Nanobody substitutions against a Nocardia acyl carrier protein, trial by trial

The target is the acyl carrier protein from Nocardia (possibly one domain of it).

Target sequence: MTHNRIHTSSEVTDTVLRMFGTELDTEVRPHDAISDLSAIDSVKLMRLVTDLEDHYRISLDDDAVFTVTTVGDLIDLVSTTLDSQP

Starting nanobody, numbered sequentially along the chain: QVQLAESGGGLVQPGGSLRLSCSASGGQNGFRFVGWYRQAPGKQRELVASIIRTPGQLTNYADSVKGRFTISRDNVEKRVYLEMNNLKPEDTAVYYCNAVKGRREYWGQGTQVTVSS

Predicted structure:
């Protein structure tokens, strides 16, 4: 039994970091606390989450989003959500 | 089904204060994003303040209300508040609560705020 995944963890990492970096006009790393990122606010973070959901055609669990602290936590949430899709 | 209800609007003199409240039917506190919008007669609806549900609880405010309005979330009462201080006649509008859960967006019916001497 073999499943081809279109989106690897590395590919998700690259996409999330790129989208955050573009929205915030700064370099972003997985260990960065989201609340500490310069220029971040509620509108920009909501846009980033929505854009990720649109890009991957997924819906992130609201309770899981609430627990996201770092950019890496969001990467993990996106990766986990993709793995649970048929 | 989620239904949003605003309360706390009314008539107040310039310089006064009001506290708006937004609650959801079913006691839900799982909204990832809550915003307060306002619409004055003949004008487009504008975002006044918003808060996202993450550990950092990031916010955003329209320039016209910075320093006067504060959005907050009360997890015990499962409500989102807009505290409005130093109110001005230009703050007169219908104020709407907006909330996002999953990929769905919800709006309340609105509450009137009138600032007049």
């Amino acid at each position: 039994m073999t499943h081809n995944r279109i989106h690897t963890s590395s590919e998700v990492t690259d996409t999330v970091l790129r989208m955050f970096g573009t929205e915030l006009d700064t370099e972003v790393r997985p260990h960065d606390a989201i609340s500490d990122l310069s220029a971040i606010d509620s509108v920009k973070l909501m846009r980033l989450v929505t854009d990720l959901e649109d890009h991957y055609r997924i819906s992130l669990d609201d309770d899981a989003v609430f627990t996201v602290t770092t950019v890496g936590d969001l990467i993990d949430l996106v990766s986990t959500t993709l793995d649970s899709q048929p | 089904q989620v239904q949003l209800a605003e309360s706390g609007g009314g008539l107040v003199q310039p310089g006064g204060s009001l506290r708006l409240s937004c609650s959801a039917s079913g006691g839900q506190n799982g909204f990832r994003f809550v915003g307060w919008y306002r619409q004055a007669p003949g004008k487009q609806r504008e975002l006044v303040a918003s808060i996202i549900r993450t550990p950092g609880q990031l916010t955003n405010y329209a320039d016209s209300v910075k320093g006067r309005f504060t959005i907050s979330r009360d997890n015990v009462e499962k409500r989102v508040y807009l505290e409005m201080n130093n109110l001005k006649p230009e703050d007169t509008a219908v104020y709407y609560c907006n909330a996002v859960k999953g990929r769905r967006e919800y709006w309340g019916q609105g509450t009137q705020v009138t600032v007049s001497s």

Both the structures and the better-or-worse calls below are computed, the calls being derived from interface scores on predicted structures, and nothing here was measured in a lab.

1. Trial 1 made the substitution R53Y in CDR2. The variant was a poorer predicted binder than the reference, which is always the best design so far and here is the starting design. Arg53 packed against the target's Phe66, and Tyr53 packed against the same residue, so the listed contact does not account for the drop. One possible factor is the lost positive charge, since this target is rich in acidic residues. The starting design stayed the reference.

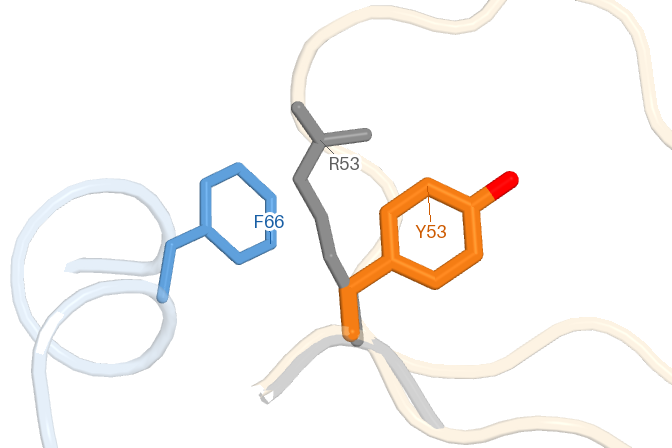
R53Y beside the target's Phe66, with the old side chain in gray, the new one in orange and the target residue in blue. Only one of the repeated predictions is pictured each time, with dashes for its possible hydrogen bonds; the description keeps to bonds found in a majority of the models.

2. Trial 2 made the substitution T54M, also in CDR2. Predicted binding was about the same as the reference's, so the change was not carried forward. Thr54 only grazed the target's Leu45, Val65, Phe66 and Val68. Met54 packed properly against Leu45 and Val68. A longer, greasier side chain plausibly suits this oily patch, but the added contact did not turn into a better ranking here.

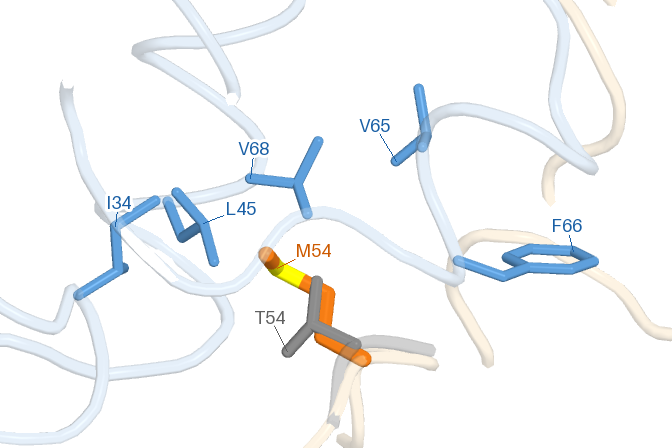
T54M near the target's Ile34, Leu45, Val65, Phe66 and Val68.

3. Trial 3 combined L58I in CDR2 with K101R in CDR3. The pair is predicted to diminish binding relative to the reference. Leu58 packed on the target's Ser35, Ile40, Asp41, Ser42 and Leu45. Ile58 kept Ser35, Ile40 and Asp41 and added Ile34, but no longer packed on Ser42 or Leu45. At position 101, both Lys and Arg touched Asp62 only lightly. The lost packing at 58 may have contributed, though the trial cannot say which substitution mattered. The reference stood.

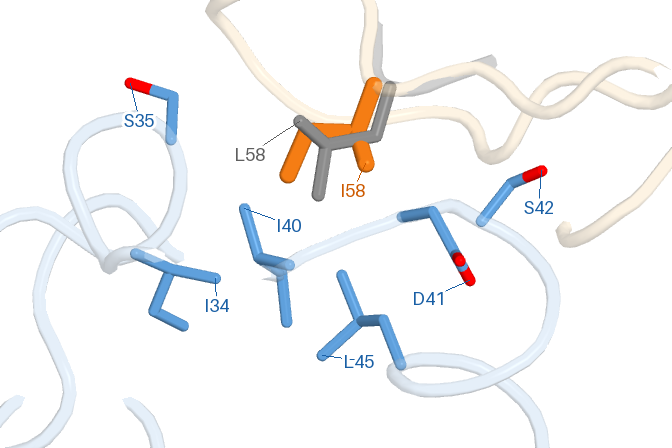
L58I near the target's Ile34, Ser35, Ile40, Asp41, Ser42 and Leu45.

4. Trial 4 combined G56A in CDR2 with K101L and R103H in CDR3. This was a far poorer predicted binder than the reference. Gly56 and Ala56 both had only slight contact with the target's Ser35, and residue 101 had only slight contact with Asp62 before and after. The visible change was at 103. Arg103 packed on Glu53, formed salt bridges with Glu53 and Asp54, and used its side chain to hydrogen-bond the backbone of Ile58. His103 held no lasting contact with the target. Losing a full positive charge beside two acids is a likely part of the problem, but three substitutions came together and none can be blamed alone.

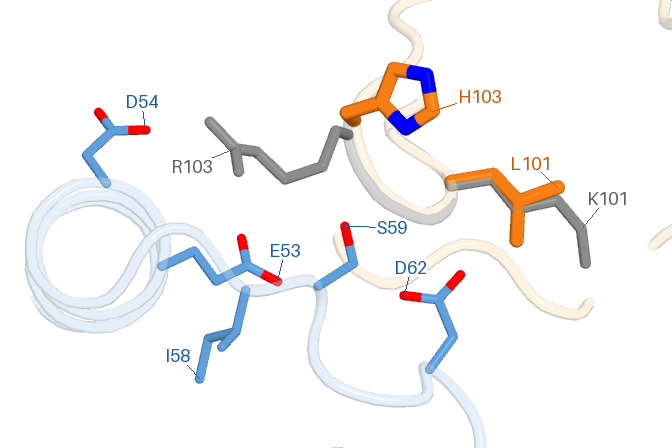
R103H and K101L near the target's Glu53, Asp54, Ile58, Ser59 and Asp62.

5. Trial 5 made the substitution P55S in CDR2. It is predicted to diminish binding by a wide margin. In the reference, Pro55 packed on the target's Phe66, Thr67 and Val68. With Ser55, the modelling gave no placement solid enough to read contacts from, so what replaced that packing is unknown. Serine is smaller and more polar than proline, which may suit the neighboring Phe66 and Val68 less well. The starting design remained the reference.

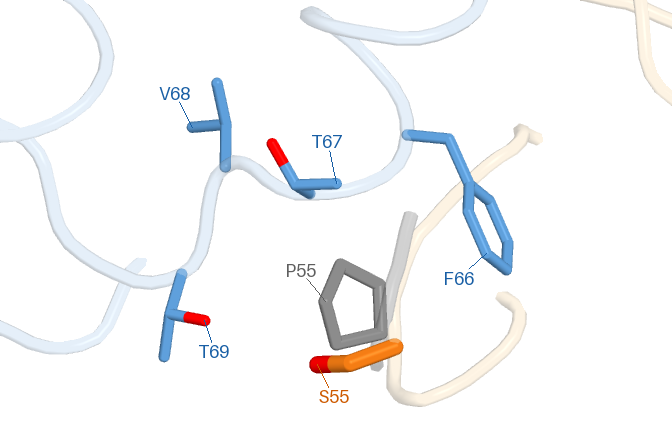
P55S, laid onto the earlier design's pose, near the target's Phe66, Thr67, Val68 and Thr69.

6. Trial 6 changed three CDR2 residues at once: S50F, G56V and L58D. The result was a far poorer predicted binder than the reference. Ser50 had hydrogen-bonded to the target's Ser42 through both its backbone and its side chain, Gly56 had brushed Ser35, and Leu58 had packed on Ser35, Ile40, Asp41, Ser42 and Leu45. The variant's pose was too uncertain to give replacement contacts. Asp58 would put a negative charge close to the target's own Asp41, a plausible source of repulsion, but Phe50 and Val56 are equally open to suspicion.

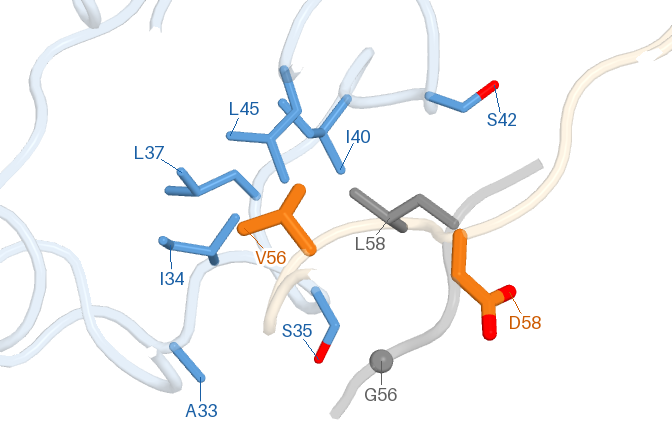
L58D and G56V, laid onto the earlier design's pose, near the target's Ala33, Ile34, Ser35, Leu37, Ile40, Ser42 and Leu45.

7. Trial 7 made the single substitution R103S in CDR3. The variant was a poorer predicted binder than the reference. Arg103 had supplied packing on the target's Glu53, salt bridges to Glu53 and Asp54, and a side-chain hydrogen bond to the backbone of Ile58. Ser103 found no stable contact to replace any of them. Serine is short and uncharged, so it probably cannot do arginine's job next to two acidic residues. Because nothing else changed, this drop does belong to position 103. The reference was kept.

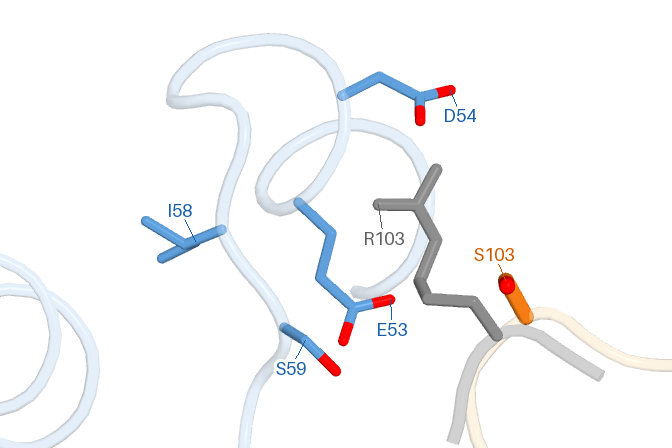
R103S near the target's Glu53, Asp54, Ile58 and Ser59.

8. Trial 8 combined I52T, R53S and P55A, all in CDR2. Together they are predicted to diminish binding compared with the reference. Ile52 had packed on the target's Ser42, Leu45 and Met46, whereas Thr52 packed on Ser42 alone. Ser53 still packed on Phe66, as Arg53 had. Ala55 gave up proline's packing on Phe66, Thr67 and Val68, but packed on Ile34 and formed a backbone-to-backbone hydrogen bond with Val68. The shrunken greasy contact at 52 is a reasonable suspect, though the trial does not separate the three.

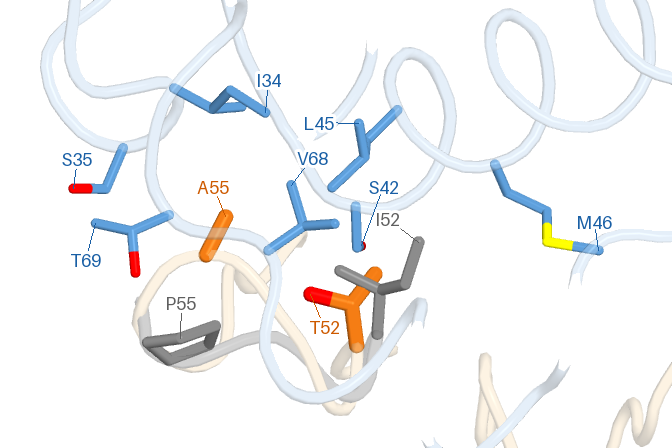
P55A and I52T near the target's Ile34, Ser35, Ser42, Leu45, Met46, Val68 and Thr69.

9. Trial 9 made the substitution F33T in CDR1. This single change gave a far poorer predicted binder than the reference. Phe33 had packed on the target's Ser42 and Met46. The model could not place the Thr33 variant dependably, so there are no new contacts to compare. Threonine is much smaller than phenylalanine and has no aromatic ring, so it likely cannot fill the same space against Met46. The starting design carried on as the reference.

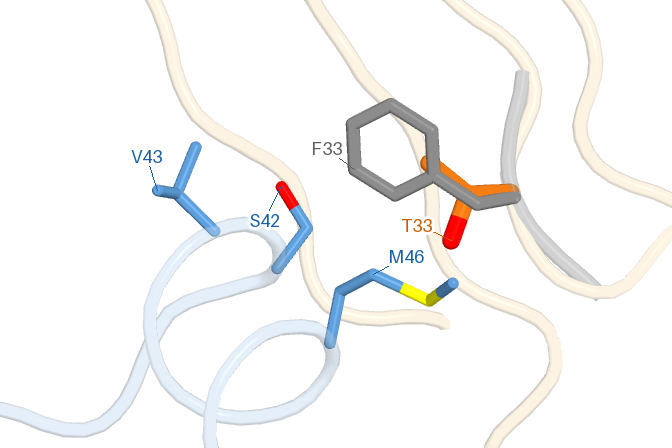
F33T, laid onto the earlier design's pose, near the target's Ser42, Val43 and Met46.

10. Trial 10 paired R32K with F33I, neighbors in CDR1. The pair is predicted to diminish binding strongly against the reference. Arg32 had packed on the target's Met46, formed salt bridges with Glu53 and Asp62, and hydrogen-bonded through its side chain to the backbone of Leu60. Phe33 had packed on Ser42 and Met46. No trustworthy pose came out for the variant. Lys32 keeps the positive charge and Ile33 stays greasy, so broad similarity was apparently not enough, perhaps because isoleucine lacks the bulk of an aromatic ring. The two changes cannot be told apart here.

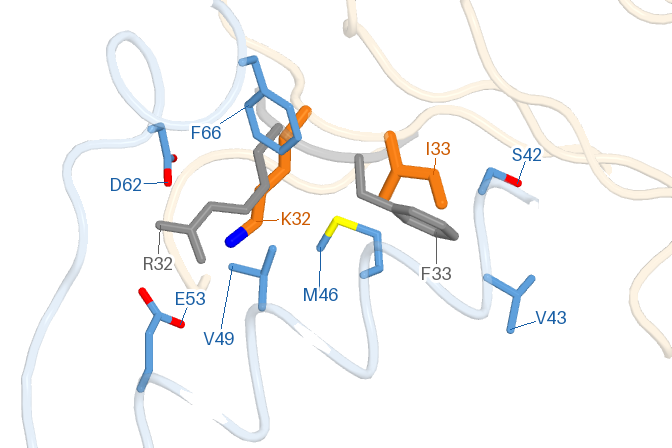
R32K and F33I near the target's Ser42, Val43, Met46, Val49, Glu53, Asp62 and Phe66.

11. Trial 11 paired L58I with T59I in CDR2. It was a far poorer predicted binder than the reference. Ile58 packed on the target's Ile34, Ser35, Ile40, Asp41 and Ser42, giving up Leu45 but otherwise staying well buried. The clearer loss was next door: Thr59 had shared a backbone-to-backbone hydrogen bond with Ser42, and Ile59 merely skimmed Asp41 and Ser42. The bulkier isoleucine may have disturbed that backbone pairing, but no variant here tests T59I by itself.

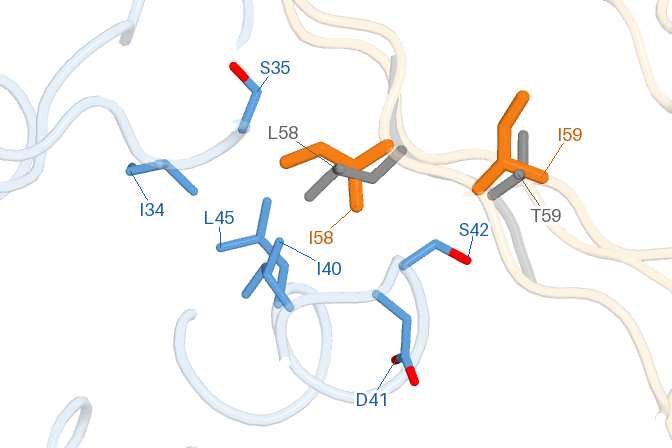
L58I and T59I near the target's Ile34, Ser35, Ile40, Asp41, Ser42 and Leu45.

12. Trial 12 made the substitution T54K in CDR2. The variant is predicted to diminish binding by a large amount. Thr54 had made light contact with the target's Leu45, Val65, Phe66 and Val68, and Lys54 kept only a light touch on Phe66. Contacts elsewhere went too: the binder's Phe33 no longer packed on Ser42, nor its Pro55 on Thr67 and Val68. A charged side chain is probably a poor match for such a greasy patch. The reference did not change.

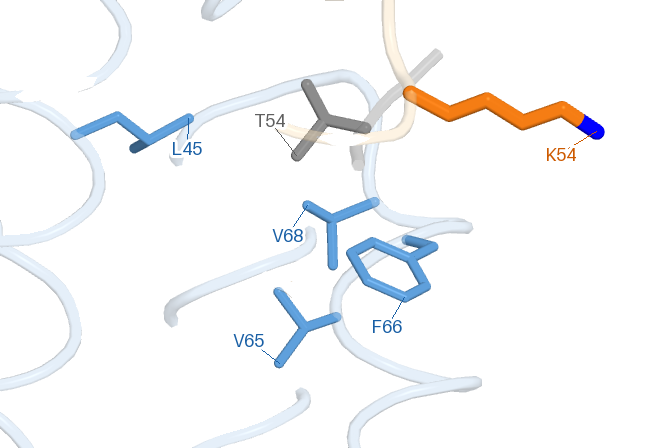
T54K near the target's Leu45, Val65, Phe66 and Val68.

13. Trial 13 made the substitution R53W in CDR2. Predicted binding came out level with the reference, so the change was left behind. Arg53 had packed only on the target's Phe66. Trp53 packed on Leu45, Val49, Val65 and Phe66, and its side chain hydrogen-bonded to the backbone of Val65. Meanwhile the binder's Pro55 stopped packing on Thr67 and Val68. The large aromatic ring suits these greasy neighbors, but what it gained may have been offset by what Pro55 lost.

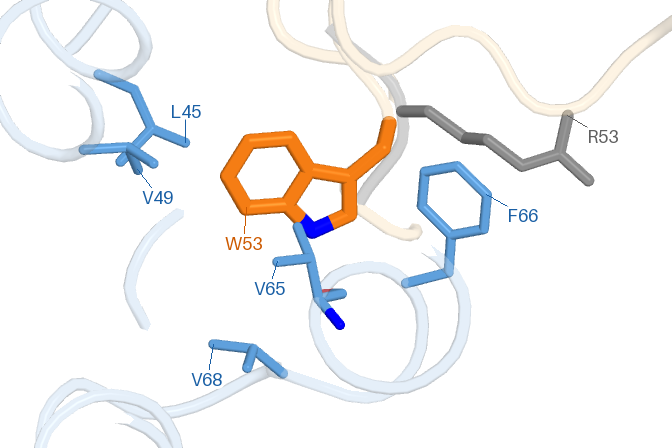
R53W near the target's Leu45, Val49, Val65, Phe66 and Val68.

14. Trial 14 combined R53E and T59S in CDR2. The pair made a poorer predicted binder than the reference. Glu53 still packed on the target's Phe66, and Ser59 kept the backbone-to-backbone hydrogen bond with Ser42, so the listed contacts show no obvious loss. Swapping a positive charge for a negative one on an acid-rich target is a plausible reason, though T59S was not tested separately. The starting design was still the reference.

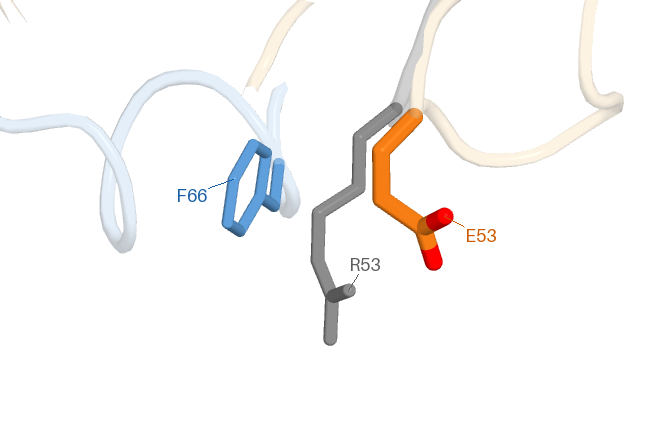
R53E beside the target's Phe66.

15. Trial 15 combined G30R in CDR1, I52M in CDR2 and K101R in CDR3. It was a better predicted binder than the reference, so all three substitutions were carried forward. The contacts explain little of this. Gly30 had brushed the target's Asp62, and Arg30 brushed Asp63. Met52 packed on Ser42, Leu45 and Met46 just as Ile52 had, and residue 101 still only touched Asp62. The binder's unchanged Arg103 added packing on Ser59. Extra positive charge near the acidic Asp62 and Asp63 may help, but credit cannot be divided among the three.

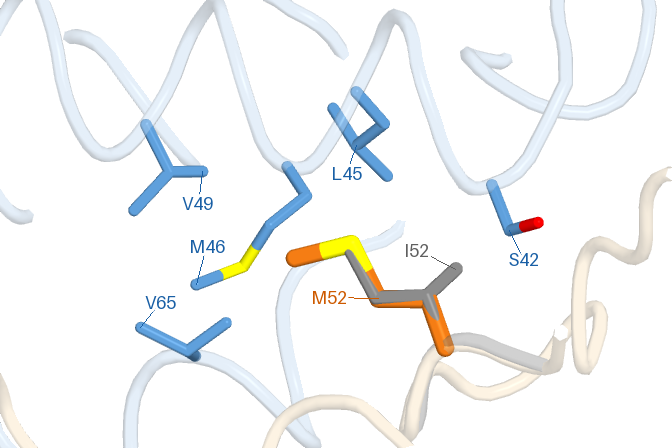
I52M near the target's Ser42, Leu45, Met46, Val49 and Val65.

16. Trial 16 made the substitution L58I alone, on the new reference. Predicted binding was essentially unchanged, and the substitution was not kept. Leu58 had packed on the target's Ser35, Ile40, Asp41, Ser42 and Leu45. Ile58 exchanged Leu45 for Ile34 and held the rest, while the binder's Pro55 lost its packing on Thr67. Leucine and isoleucine are equally greasy and similar in size, which likely explains why so little changed.

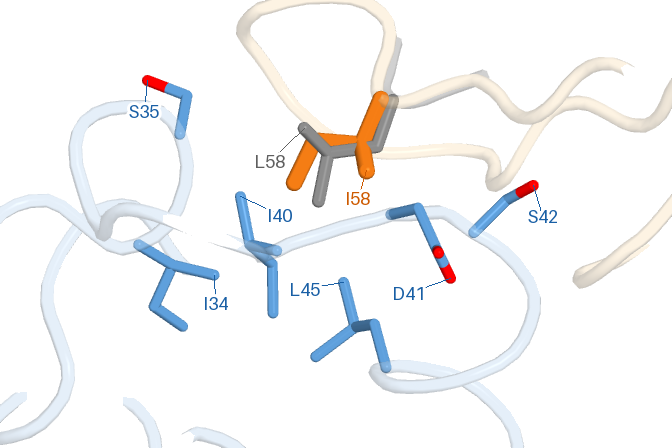
L58I near the target's Ile34, Ser35, Ile40, Asp41, Ser42 and Leu45.

17. Trial 17 combined T54M and L58I in CDR2. The pair is predicted to boost binding over the reference, and both substitutions were carried forward. Thr54 had only grazed the target's Leu45, Val65 and Phe66, while Met54 packed on Leu45, Val65 and Val68. Ile58 packed on Ser35, Asp41, Ser42 and Leu45. Elsewhere on the binder, Arg30 gained a salt bridge with Asp63 and packing on Phe66, as Arg53 lost its own bridge to Asp63 and Pro55 its packing on Phe66. L58I alone had made no difference on this same reference, so the gain likely needs Met54's greasy reach, alone or together with Ile58.

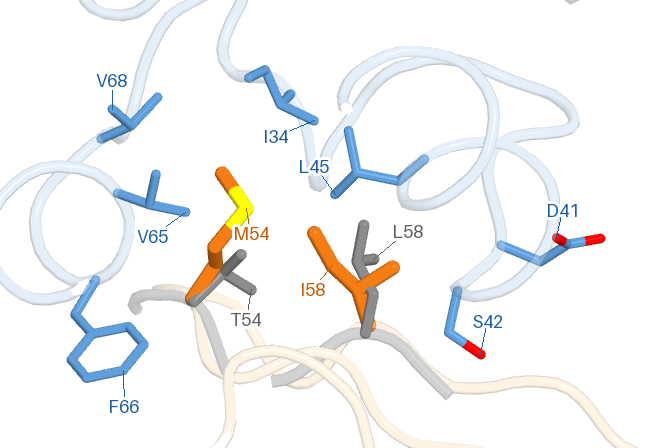
L58I and T54M near the target's Ile34, Asp41, Ser42, Leu45, Val65, Phe66 and Val68.

18. Trial 18 made the substitution P55A in CDR2. The variant was a better predicted binder than the reference and took its place. Pro55 had packed on the target's Thr67 and Val68. Ala55 packed on Ile34 instead and formed a backbone-to-backbone hydrogen bond with Val68. Nearby, Met52 and Met54 both gained packing on Val49, and Met54 also reached Leu74. Alanine is small and greasy, which may let the loop sit closer. Ser55, similarly small but polar, had fared badly in the starting design.

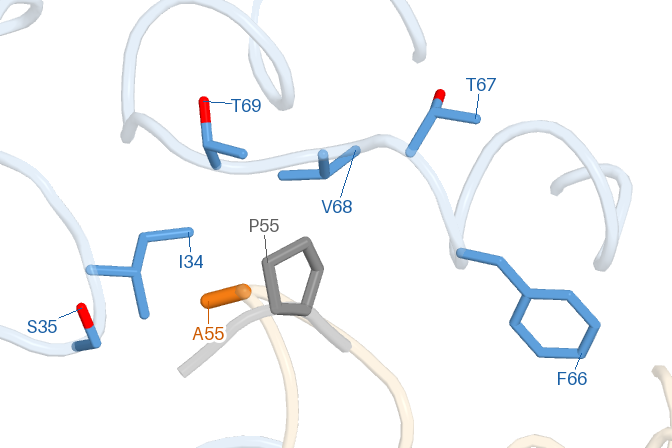
P55A near the target's Ile34, Ser35, Phe66, Thr67, Val68 and Thr69.

19. Trial 19 combined R30M and R32H in CDR1. It was a far poorer predicted binder than the reference. Arg30 had bridged to the target's Asp63 and packed on Phe66, while Met30 only grazed Asp62. Arg32 had packed on Met46, bridged to Glu53 and Asp62, and hydrogen-bonded to the backbone of Leu60. His32 kept the Leu60 bond, hydrogen-bonded to Asp62 and packed on Asp62 and Val65. The binder's Arg53 regained a bridge to Asp63, but Thr59 lost its backbone bond with Ser42 and Met54 its packing on Leu74. Removing two positive charges facing acidic residues is the likeliest reason, with the share of each unknown.

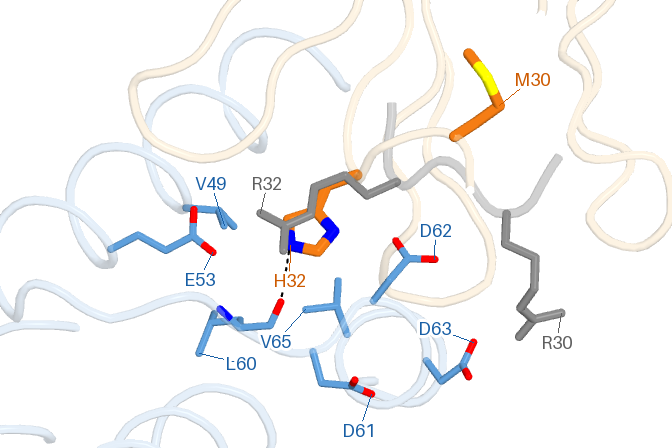
R32H and R30M near the target's Val49, Glu53, Leu60, Asp61, Asp62, Asp63 and Val65.

The overall best is therefore the design from trial 18, which carries G30R, I52M, T54M, P55A, L58I and K101R and is a far better predicted binder than the starting design.

Best design: QVQLAESGGGLVQPGGSLRLSCSASGGQNRFRFVGWYRQAPGKQRELVASIMRMAGQITNYADSVKGRFTISRDNVEKRVYLEMNNLKPEDTAVYYCNAVRGRREYWGQGTQVTVSS

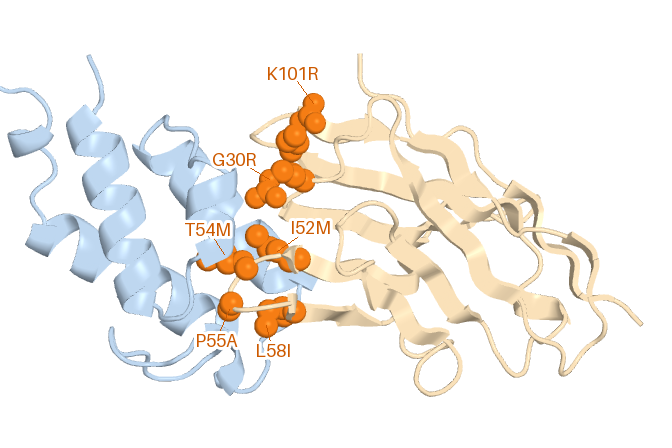
The whole final complex, with the target in pale blue, the binder in pale orange and the side chains that differ from the start as orange spheres.

What the predictions favor for this target is a greasy center with positive charge around it. In the center, CDR2 lies against Leu45, Val49, Val65 and Val68. Position 54 favors a long, greasy side chain such as methionine and tolerates lysine badly. Position 52 favors isoleucine or methionine; threonine lost contact there, though only in a mixed trial. Position 58 accepts leucine or isoleucine, while aspartate appeared only in a triple change that failed. Position 55 favors alanine over proline in the later design, and serine did poorly in the starting one. In CDR1, position 33 favors phenylalanine against Ser42 and Met46; threonine was a large step down, and isoleucine failed alongside R32K.

Around that center, arginine is the favored partner for the target's acids. Arg103 faces Glu53 and Asp54, and its replacement by serine alone was costly. Arg32 faces Glu53 and Asp62, and Arg30 faces Asp63; both look important, but they were only ever changed in company. Position 53 is more forgiving: arginine and tryptophan ranked level, tyrosine was poorer, and glutamate was poorer in a paired trial.

Ser42 deserves care as well, because Ser50, Thr59 and Asn60 all hydrogen-bond to it. Ser59 kept its backbone bond and Ile59 did not, though both were tested in pairs. In short, the predictions advise against charge in the greasy center, against trading away the arginines that face acids, and against bulk at position 59.